Engineer: The target is a DUF3301 domain-containing protein from a Gammaproteobacteria bacterium.

Target sequence: MNALTFLFALAILVWFWQNSLRFREYAVQKCKTVCRDMDLQLLDETVALHKFTLARDGSRQIKILRRYHFEFSLQGYDRYEGSITFLGQGVDHIQLDHPEGQIIMHHDQIKVLH

Starting antibody Fv, numbered sequentially along each chain: VH: QVQLVQSGAEVKKPGSSVKVSCKASGGRFKIFAISWVRQAPGQGLEWMGWILALLDTTNYAQKFQGRVIITADESSNTAYMELNSLKSEDTAVYYCAKDGSIEIYRSGPSLNLDFNIWGQGTMVTVSS VL: DIVLTQTPLSLPVSLGDQASISCRSSQSVVDSNGNTLLHWYLQKPGQSPKLLIYKVSNRYSGVPDRFSGSGSGTDFTLKISRVEAEDLGVYFCSQTDENNTATFGAGTKLELK

This is the structural model for those sequences.
């Protein structure tokens, strides 16, 4: 592998890492908004990528599926699990394993929550 | 765990209205649907409707459409059921009950209506 | 409109017996996600109903394993392997349709003979 090929591969890897960091911050902001609207406290440092794959949307386009796991609190001292799944740039669904029951929100329904 | 505490028994005359309250403690009810279910003496259970405060939506059984109004006050964590134009047939115990799980789509909620928490019931007696 | 028919309406038992309660729906109760929204409740005298079984066969938290639910399509069964005194009362099945409405069966009274 010559030096030019190595530098090109390194640049791709750096770009991919930067893109992943930016997406994680985007995911954190989405999780914060949902938790705030439901009077839940997101534990920011728990947001972590769990699944990264290809999937089809409803219009049969192939998109990158990203699933982040996170934790949230009701009262500050408790912890419960949730996940947020993205299809491309859009939220596909959010799942909260709330102690009173499971909550699943589909298709950017966060914008209609008050 | 959430607990549902209802208002006390009421005696009403035909043609009047009743408003029963259901206060949640130990958790917030707005995230889950709150249903009202009644039981006439010696009879079975009859679902009346639900409210989901999170989406500001309600759904009523066809039998009660036009007579029942279900509302919620998020600040007091309390749901209300108002039944108008009371008849002697409306004499029953009225329960509030919490749904277990919820899915929310752009088109609206999809509910299980597996009532996992019930209030203690409120006797409403309609007599002359 | 879905009608739930429970049989028998009264089931006299001795303590320790097996008990079997049937719930039959007028239509299939399978939703578009493959879930069957059929639930079972017990109402003891003077008390509010309590959830026993949700989605045909899932025991709710704290429900003893002597309770089991089964069935598919339109025919559903609640079984109690060994009846105890605390199990006496009226059992209701319920179903939830795709319009987010609920319907209850008329109830089955489990009582001592």
């Amino acid at each position: 592998m010559n030096a030019l090929t190595f530098l090109f591969a390194l640049a791709i890897l750096v770009w991919f890492w930067q893109n992943s960091l930016r997406f994680r911050e985007y995911a954190v902001q989405k999780c914060k908004t949902v938790c705030r609207d439901m009077d839940l406290q997101l534990l920011d440092e728990t947001v972590a990528l769990h699944k990264f794959t290809l999937a089809r949307d409803g219009s049969r386009q192939i998109k990158i599926l990203r699933r982040y796991h996170f934790e949230f609190s009701l009262q500050g001292y408790d912890r419960y699990e949730g996940s947020i799944t993205f299809l491309g740039q859009g939220v596909d669904h959010i799942q909260l394993d709330h102690p009173e029951g499971q909550i699943i929100m589909h298709h950017d329904q966060i914008k209609v929550l008050h | 765990q959430v607990q549902l505490v209802q208002s006390g028994a009421e005696v009403k005359k035909p043609g009047s209205s009743v408003k029963v309250s259901c206060k949640a403690s130990g958790g917030r009810f707005k995230i889950f649907a709150i249903s009202w279910v009644r039981q006439a003496p010696g009879q079975g259970l009859e679902w009346m409707g639900w409210i989901l405060a999170l989406l500001d939506t309600t759904n009523y059984a066809q039998k009660f459409q036009g007579r029942v109004i279900i509302t919620a006050d998020e600040s007091s964590n309390t749901a209300y059921m108002e039944l108008n134009s009371l008849k002697s047939e409306d004499t029953a115990v009225y329960y509030c009950a919490k749904d277990g799980s919820i899915e929310i789509y752009r088109s609206g909620p999809s509910l299980n209506l597996d009532f996992n928490i019930w209030g203690q019931g409120t006797m409403v007696t309609v007599s002359s | 409109d879905i009608v739930l028919t429970q049989t028998p309406l009264s089931l006299p038992v001795s303590l320790g017996d097996q008990a079997s309660i049937s719930c039959r729906s007028s239509q299939s109760v399978v939703d578009s996600n493959g879930n069957t929204l059929l639930h079972w409740y017990l109402q003891k005298p003077g008390q509010s109903p309590k959830l026993l079984i949700y989605k045909v066969s899932n025991r709710y938290s704290g429900v003893p394993d002597r309770f089991s639910g089964s069935g598919s399509g339109t025919d559903f069964t609640l079984k109690i392997s060994r009846v105890e005194a605390e199990d006496l009362g009226v059992y209701f099945c319920s179903q939830t349709d795709e319009n987010n409405t609920a319907t209850f069966g008329a109830g089955t009274k489990l009582e001592l003979k």

Analyst: All structures and binding outcomes here are computer predictions, not measurements.

Engineer: With H: and L: marking the antibody's heavy and light chains, and target residues unprefixed, what do I to Y at position H:31 and I to Y at position H:104 do to complex formation?

Analyst: They are predicted to favour it, and this mutant becomes the baseline. H:I31 rests against M38, H98 and I103. The tyrosine gives up H98 but adds a hydrogen bond to the M38 backbone, which an isoleucine side chain cannot make. H:Y104 keeps the backbone hydrogen bonds to I104 and H106 and the packing against M105, while trading Q109 for the more hydrophobic I103. Either mutation could account for the gain.

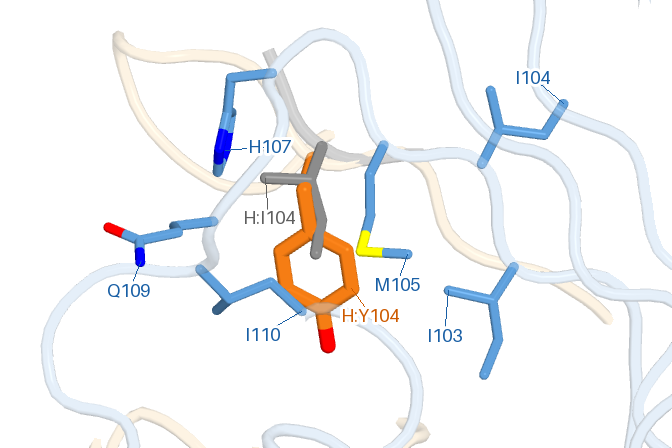
I to Y at position H:104, with the old side chain gray, the new one orange, and target residues including I103, M105 and Q109 blue. In every panel, a dashed line is a polar contact in that particular model; a bond that most other predictions lack is treated as absent in the text.

Engineer: Where does a mutant with F to L at position H:29, I to L at position H:102 and E to D at position H:103 land relative to the baseline?

Analyst: Far below it in predicted binding, with no reliable placement on the target. In the baseline, H:I102 pairs its backbone with Q102 and I104 and leans on I103. H:E103 lies against I104 and hydrogen-bonds to H106, while H:F29 only grazes E100. Leucine favours a strand less than isoleucine does, and the shorter aspartate may not reach H106.

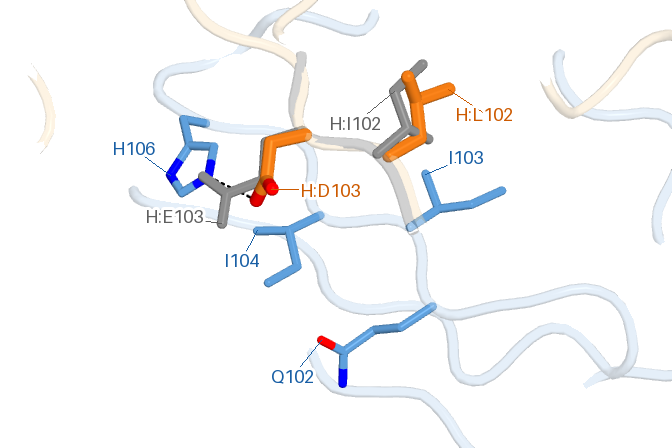
I to L at position H:102 and E to D at position H:103, beside Q102, I103, I104 and H106.

Engineer: If G to N at position H:26 and Y to S at position H:105 were the only differences, would binding stay the same?

Analyst: No, it is predicted to fall sharply. H:Y105 packs against H106, a ring contact that little serine probably cannot replace. H:G26 only brushes E100, though its flexibility may matter to the loop. The mutant has no dependable bound structure to settle which matters.

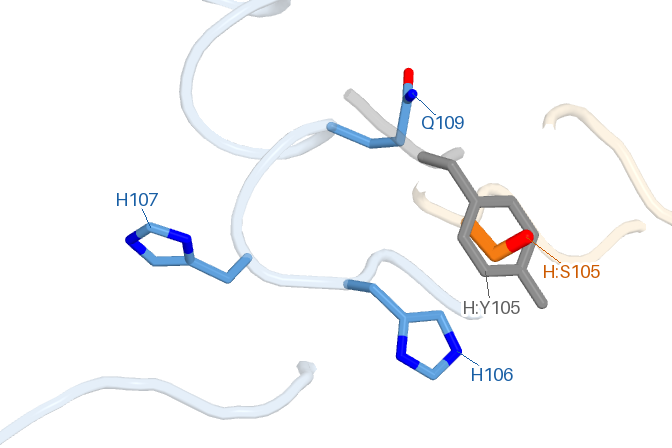
Y to S at position H:105, near H106, H107 and Q109.

Engineer: With L to Y at position H:54 and I to K at position H:102, is binding tighter or looser?

Analyst: Much looser, by prediction, and the docking becomes uncertain. H:L54 touches L113, where tyrosine may be too bulky. Lysine puts a charge where H:I102 meets the nonpolar I103, a plausible penalty in the middle of the paired strands.

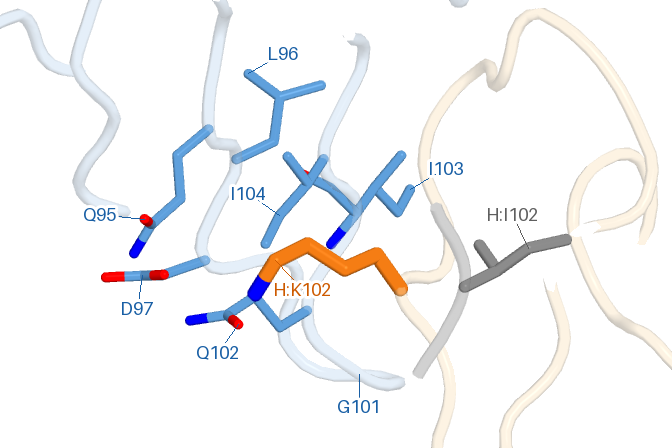
I to K at position H:102, overlaid on the earlier design's pose beside Q102, I103 and I104.

Engineer: Would binding suffer with R to F at position H:28, G to P at position H:100 and Y to L at position H:104?

Analyst: No, it is predicted to improve, and all three enter the baseline. H:F28 gives up the arginine's salt bridge to D39 but keeps the backbone bond to E100 and nestles among F72, L74, Y80, H98 and E100. That largely aromatic and hydrophobic patch suits a phenyl ring.

H:G100 only skims the target, whereas H:P100 makes a backbone hydrogen bond with Q102, perhaps because proline steadies the loop. H:L104 retains the backbone pairing and M105 contact, exchanging I103 for Q109. Nearby, H:G27 gains a backbone bond to E100. The credit cannot be divided among the three.

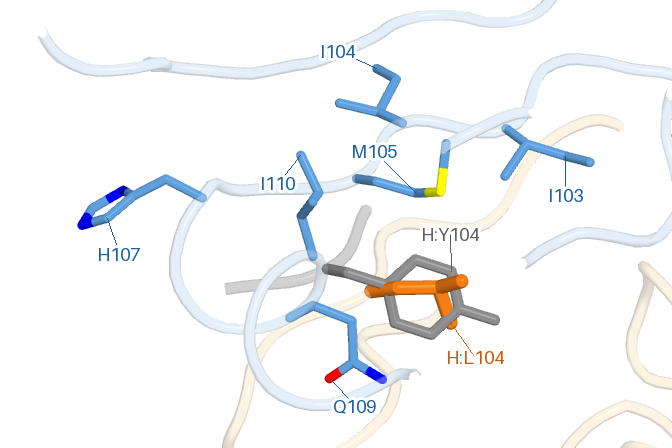
Y to L at position H:104, with I103, I104, M105 and Q109.

Engineer: How is complex formation affected by G to D at position H:26, F to N at position H:32 and R to Y at position H:106?

Analyst: It is predicted to be strongly disfavoured, and no convincing complex emerges. H:F32 covers H98 and the stretch from E100 to I103, which a small, polar asparagine is unlikely to manage. Aspartate at H:26 could repel E100, and tyrosine removes the positive charge that H:R106 holds against D108.

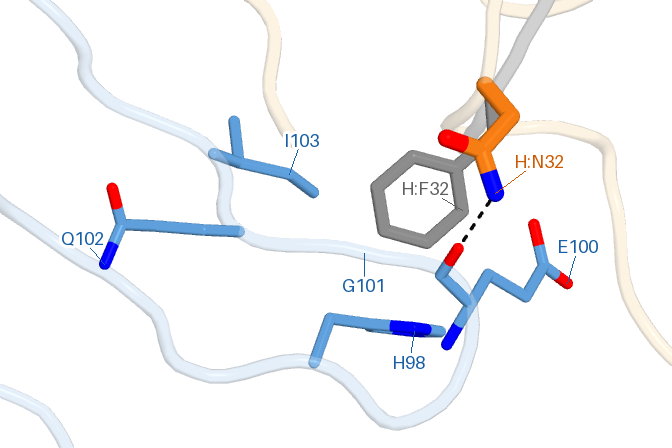
F to N at position H:32, facing H98, E100, G101, Q102 and I103.

Engineer: Where do F to L at position H:28 and P to F at position H:100 leave the design?

Analyst: About level in predicted binding, so the baseline stands. H:L28 reaches H98 and E100 but loses F72, L74 and Y80. H:F100 keeps the backbone bond with Q102 and adds packing against E100 and G101. The changes may offset each other, and that backbone bond evidently does not require proline.

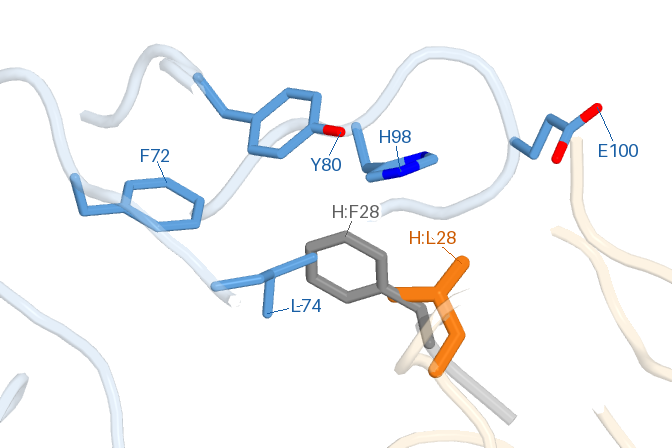
F to L at position H:28, among F72, L74, Y80, H98 and E100.

Engineer: Would binding be unchanged by G to L at position H:27, F to L at position H:32 and G to P at position H:108?

Analyst: No, it is expected to decrease. H:L27 keeps its backbone bond to E100 and picks up Q75, but H:L32 makes only glancing contact where phenylalanine packs broadly. H:F28 also shifts from F72, L74 and Y80 toward G101 and I103, and H:P108 loses the glycine's faint contact with Q109. Thinner packing at H:32 is one plausible cause.

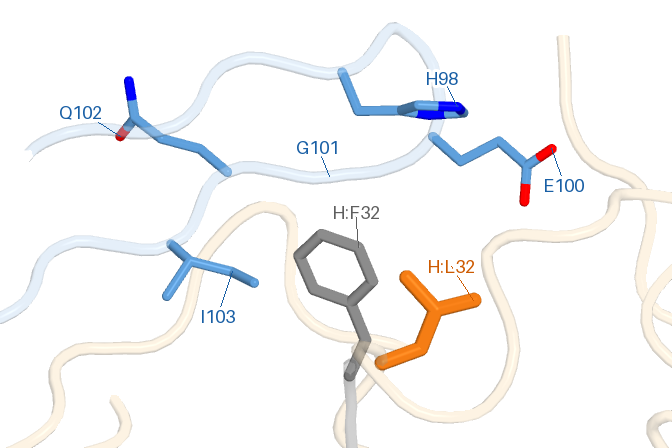
F to L at position H:32, with H98, E100, G101, Q102 and I103.

Engineer: Does the antibody hold more tightly or more loosely with F to N at position H:28, F to N at position H:32 and K to R at position H:98?

Analyst: Far more loosely, according to the prediction, with no settled binding mode. Both rings that pack around H98 and E100 become small amides, probably removing much of the buried surface. Arginine keeps the charge of H:K98 but may not reproduce its hydrogen bond to the E100 backbone.

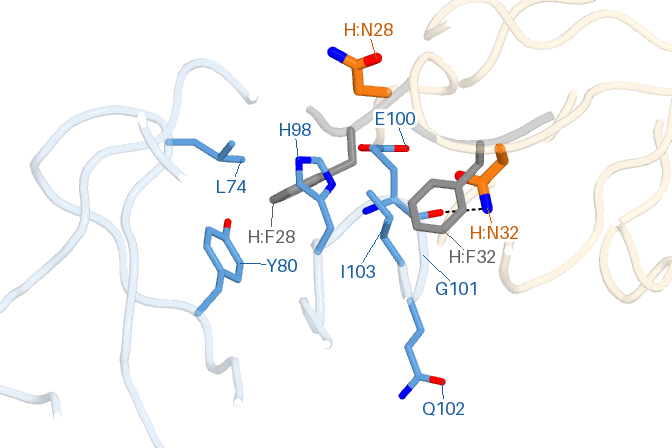
F to N at positions H:28 and H:32, near L74, Y80, H98, E100 and I103.

Engineer: Would F to Y at position H:28, S to Y at position H:101 and F to K at position H:115 hurt binding?

Analyst: Yes, predicted binding suffers badly, and the mutant's contacts cannot be trusted. A hydroxyl at H:28 may be awkward to bury, and tyrosine could crowd the spot where the small H:S101 meets Q102. H:F115 has no lasting target contact, but may support the base of CDR-H3 in a way lysine cannot.

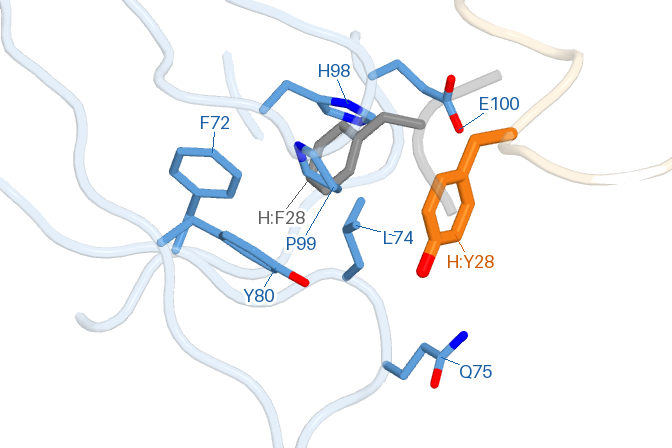
F to Y at position H:28, beside F72, L74, Y80, H98 and E100.

Engineer: What happens to complex formation with F to R at position H:28, F to G at position H:115 and N to H at position H:116?

Analyst: It is predicted to be heavily disfavoured, leaving no clear bound arrangement. The H:F28 ring is gone, yet the starting design docks with arginine there, so that seems an incomplete explanation. Neither H:F115 nor H:N116 steadily touches the target, which suggests an indirect effect on loop shape.

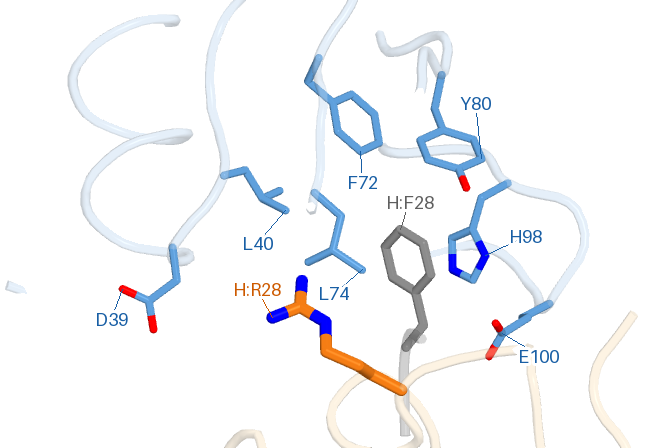
F to R at position H:28, overlaid on the earlier design's pose near D39, F72, L74, Y80, H98 and E100.

Engineer: Where does a mutant with F to L at position H:28, Y to D at position H:31 and Y to F at position H:105 fall against the baseline?

Analyst: Far below it in the predictions, without a credible docked structure. Leucine at H:28 is tolerated alongside H:F100, so suspicion leans toward the other two. Aspartate replaces the H:Y31 ring on M38 and I103 with a negative charge near D39. Phenylalanine lacks the hydroxyl with which H:Y105 presumably bonds to H106.

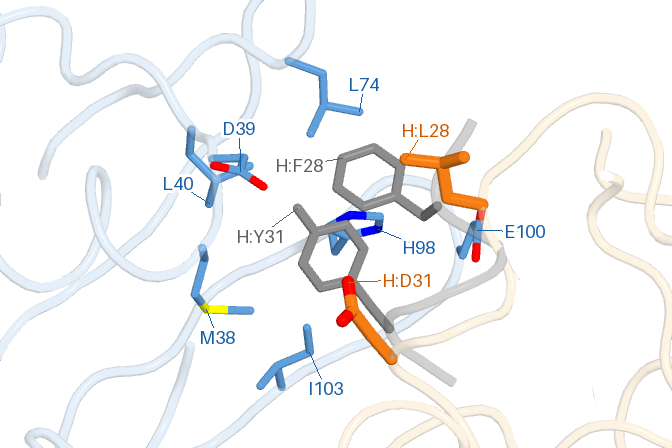
F to L at position H:28 and Y to D at position H:31, with M38, D39, L74, H98 and I103.

Engineer: Would binding remain the same with G to S at position H:27, R to N at position H:106 and E to Y at position L:98?

Analyst: No, it is predicted to increase, making this the new baseline. H:S27 keeps the backbone bond to E100. H:N106 only grazes D108, losing the arginine's packing there and its backbone bond to Q109. Position L:98 has no stable target contact before or after. Meanwhile H:F28 trades F72 and Y80 for G101 and I103, and H:L104 also gains I103. Similar shifts appear in the weaker H:L32 mutant, so the contacts do not explain the gain.

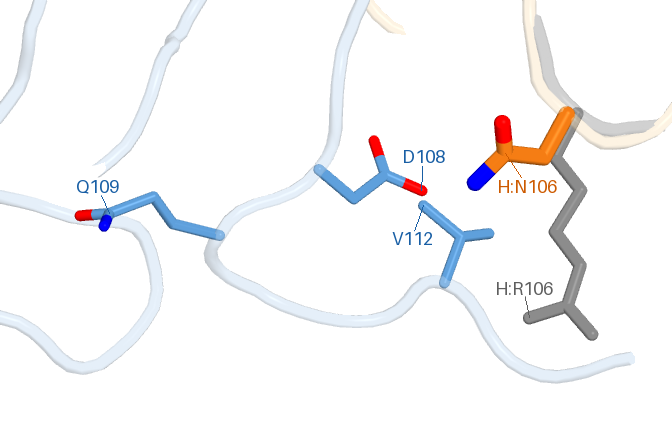
R to N at position H:106, near D108, Q109 and V112.

Engineer: Is binding tighter or looser with N to R at position H:106, L to F at position L:38 and N to G at position L:100?

Analyst: Neither; modelled binding is about equal, and the baseline stays. Arginine hydrogen-bonds to the D108 backbone and lies against Q109 and I110, but the added contact brings no evident benefit. Neither light-chain position engages the target consistently.

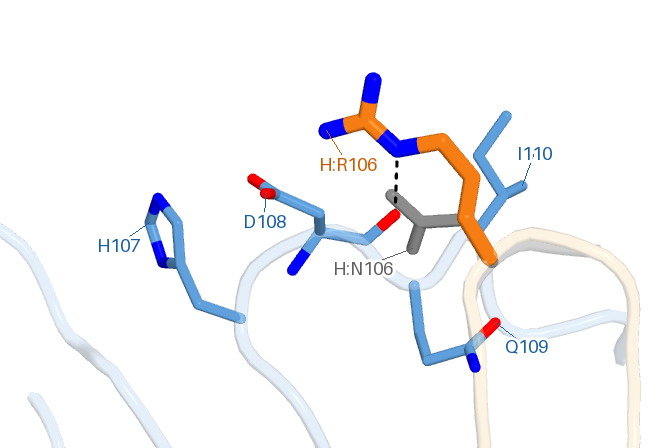
N to R at position H:106, with H107, D108, Q109 and I110.

Engineer: Would binding suffer with just N to R at position H:106 and N to G at position L:100?

Analyst: No, it is expected to hold steady, and neither is kept. Here the arginine merely brushes H106 and H107, while L:G100 makes no steady contact. The previous mutant differs only at L:38, so that mutation appears to matter little.

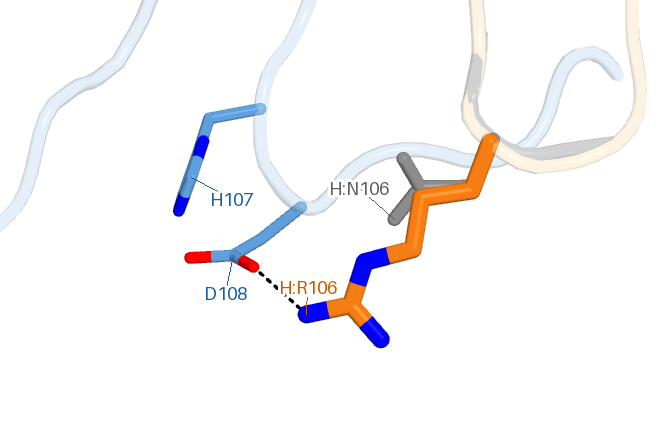
N to R at position H:106, beside H107 and D108.

Engineer: What do N to R at position H:106 and S to K at position H:110 do to complex formation?

Analyst: They are predicted to leave it essentially unaffected, so the baseline is unchanged. Arginine now packs against D108, and neither residue at H:110 holds a target contact. Arginine's varying contacts and level outcomes suggest that H:106 is a loosely held edge position.

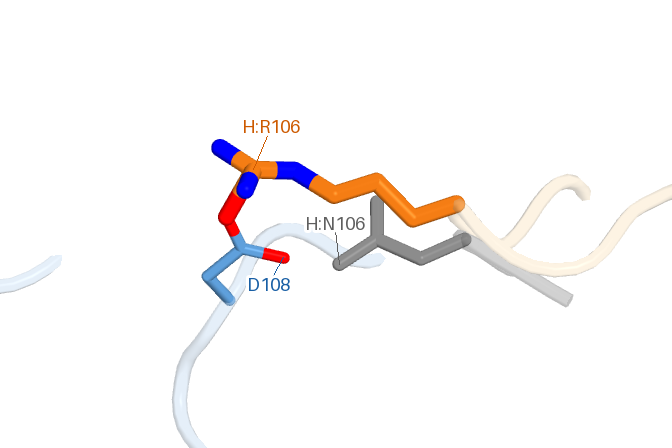
N to R at position H:106, next to D108.

Engineer: Which design is best overall?

Analyst: The one carrying H:S27, H:F28, H:Y31, H:P100, H:L104, H:N106 and L:Y98. Its predicted binding is far better than the starting design's, with moderate confidence in the modelled interface.

Final sequence: VH: QVQLVQSGAEVKKPGSSVKVSCKASGSFFKYFAISWVRQAPGQGLEWMGWILALLDTTNYAQKFQGRVIITADESSNTAYMELNSLKSEDTAVYYCAKDPSIELYNSGPSLNLDFNIWGQGTMVTVSS VL: DIVLTQTPLSLPVSLGDQASISCRSSQSVVDSNGNTLLHWYLQKPGQSPKLLIYKVSNRYSGVPDRFSGSGSGTDFTLKISRVEAEDLGVYFCSQTDYNNTATFGAGTKLELK

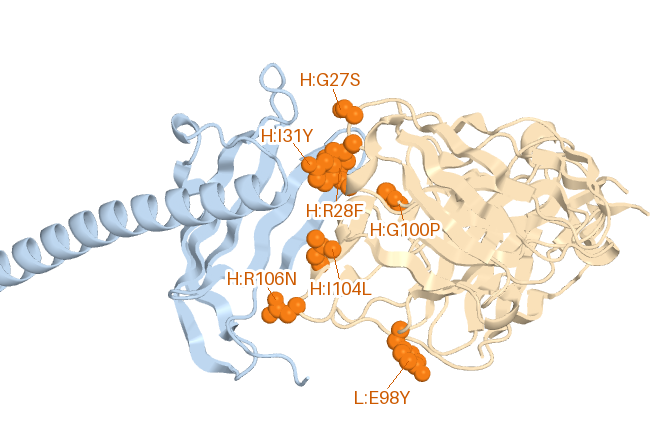
The whole final complex, with the target pale blue, the binder pale orange and side chains that differ from the start as orange spheres.

Engineer: What does this target want from a binder?

Analyst: The predictions favour two heavy-chain features. One is a CDR-H3 strand whose backbone at H:100, H:102 and H:104 pairs with Q102, I104 and H106. It carries a small serine at H:101, hydrophobic side chains at H:102 and H:104 over I103 and M105, and hydrogen-bonding partners for H106 in H:E103 and H:Y105.

The other is an aromatic CDR-H1, with H:F28 against L74, H98 and I103, and H:Y31 both packing and hydrogen-bonding at M38. Around these, H:K30 pairs with D39, H:K98 bonds to the E100 backbone and H:L54 covers M38. Positions H:100, H:104 and H:106 accept some variety.

The predictions argue against charge at H:31 or H:102, small polar replacements for the interface rings, and replacing H:F32 or H:F115, although neither is a main contact in the final model. Each warning comes from combined mutations, so blame on any single position remains an inference.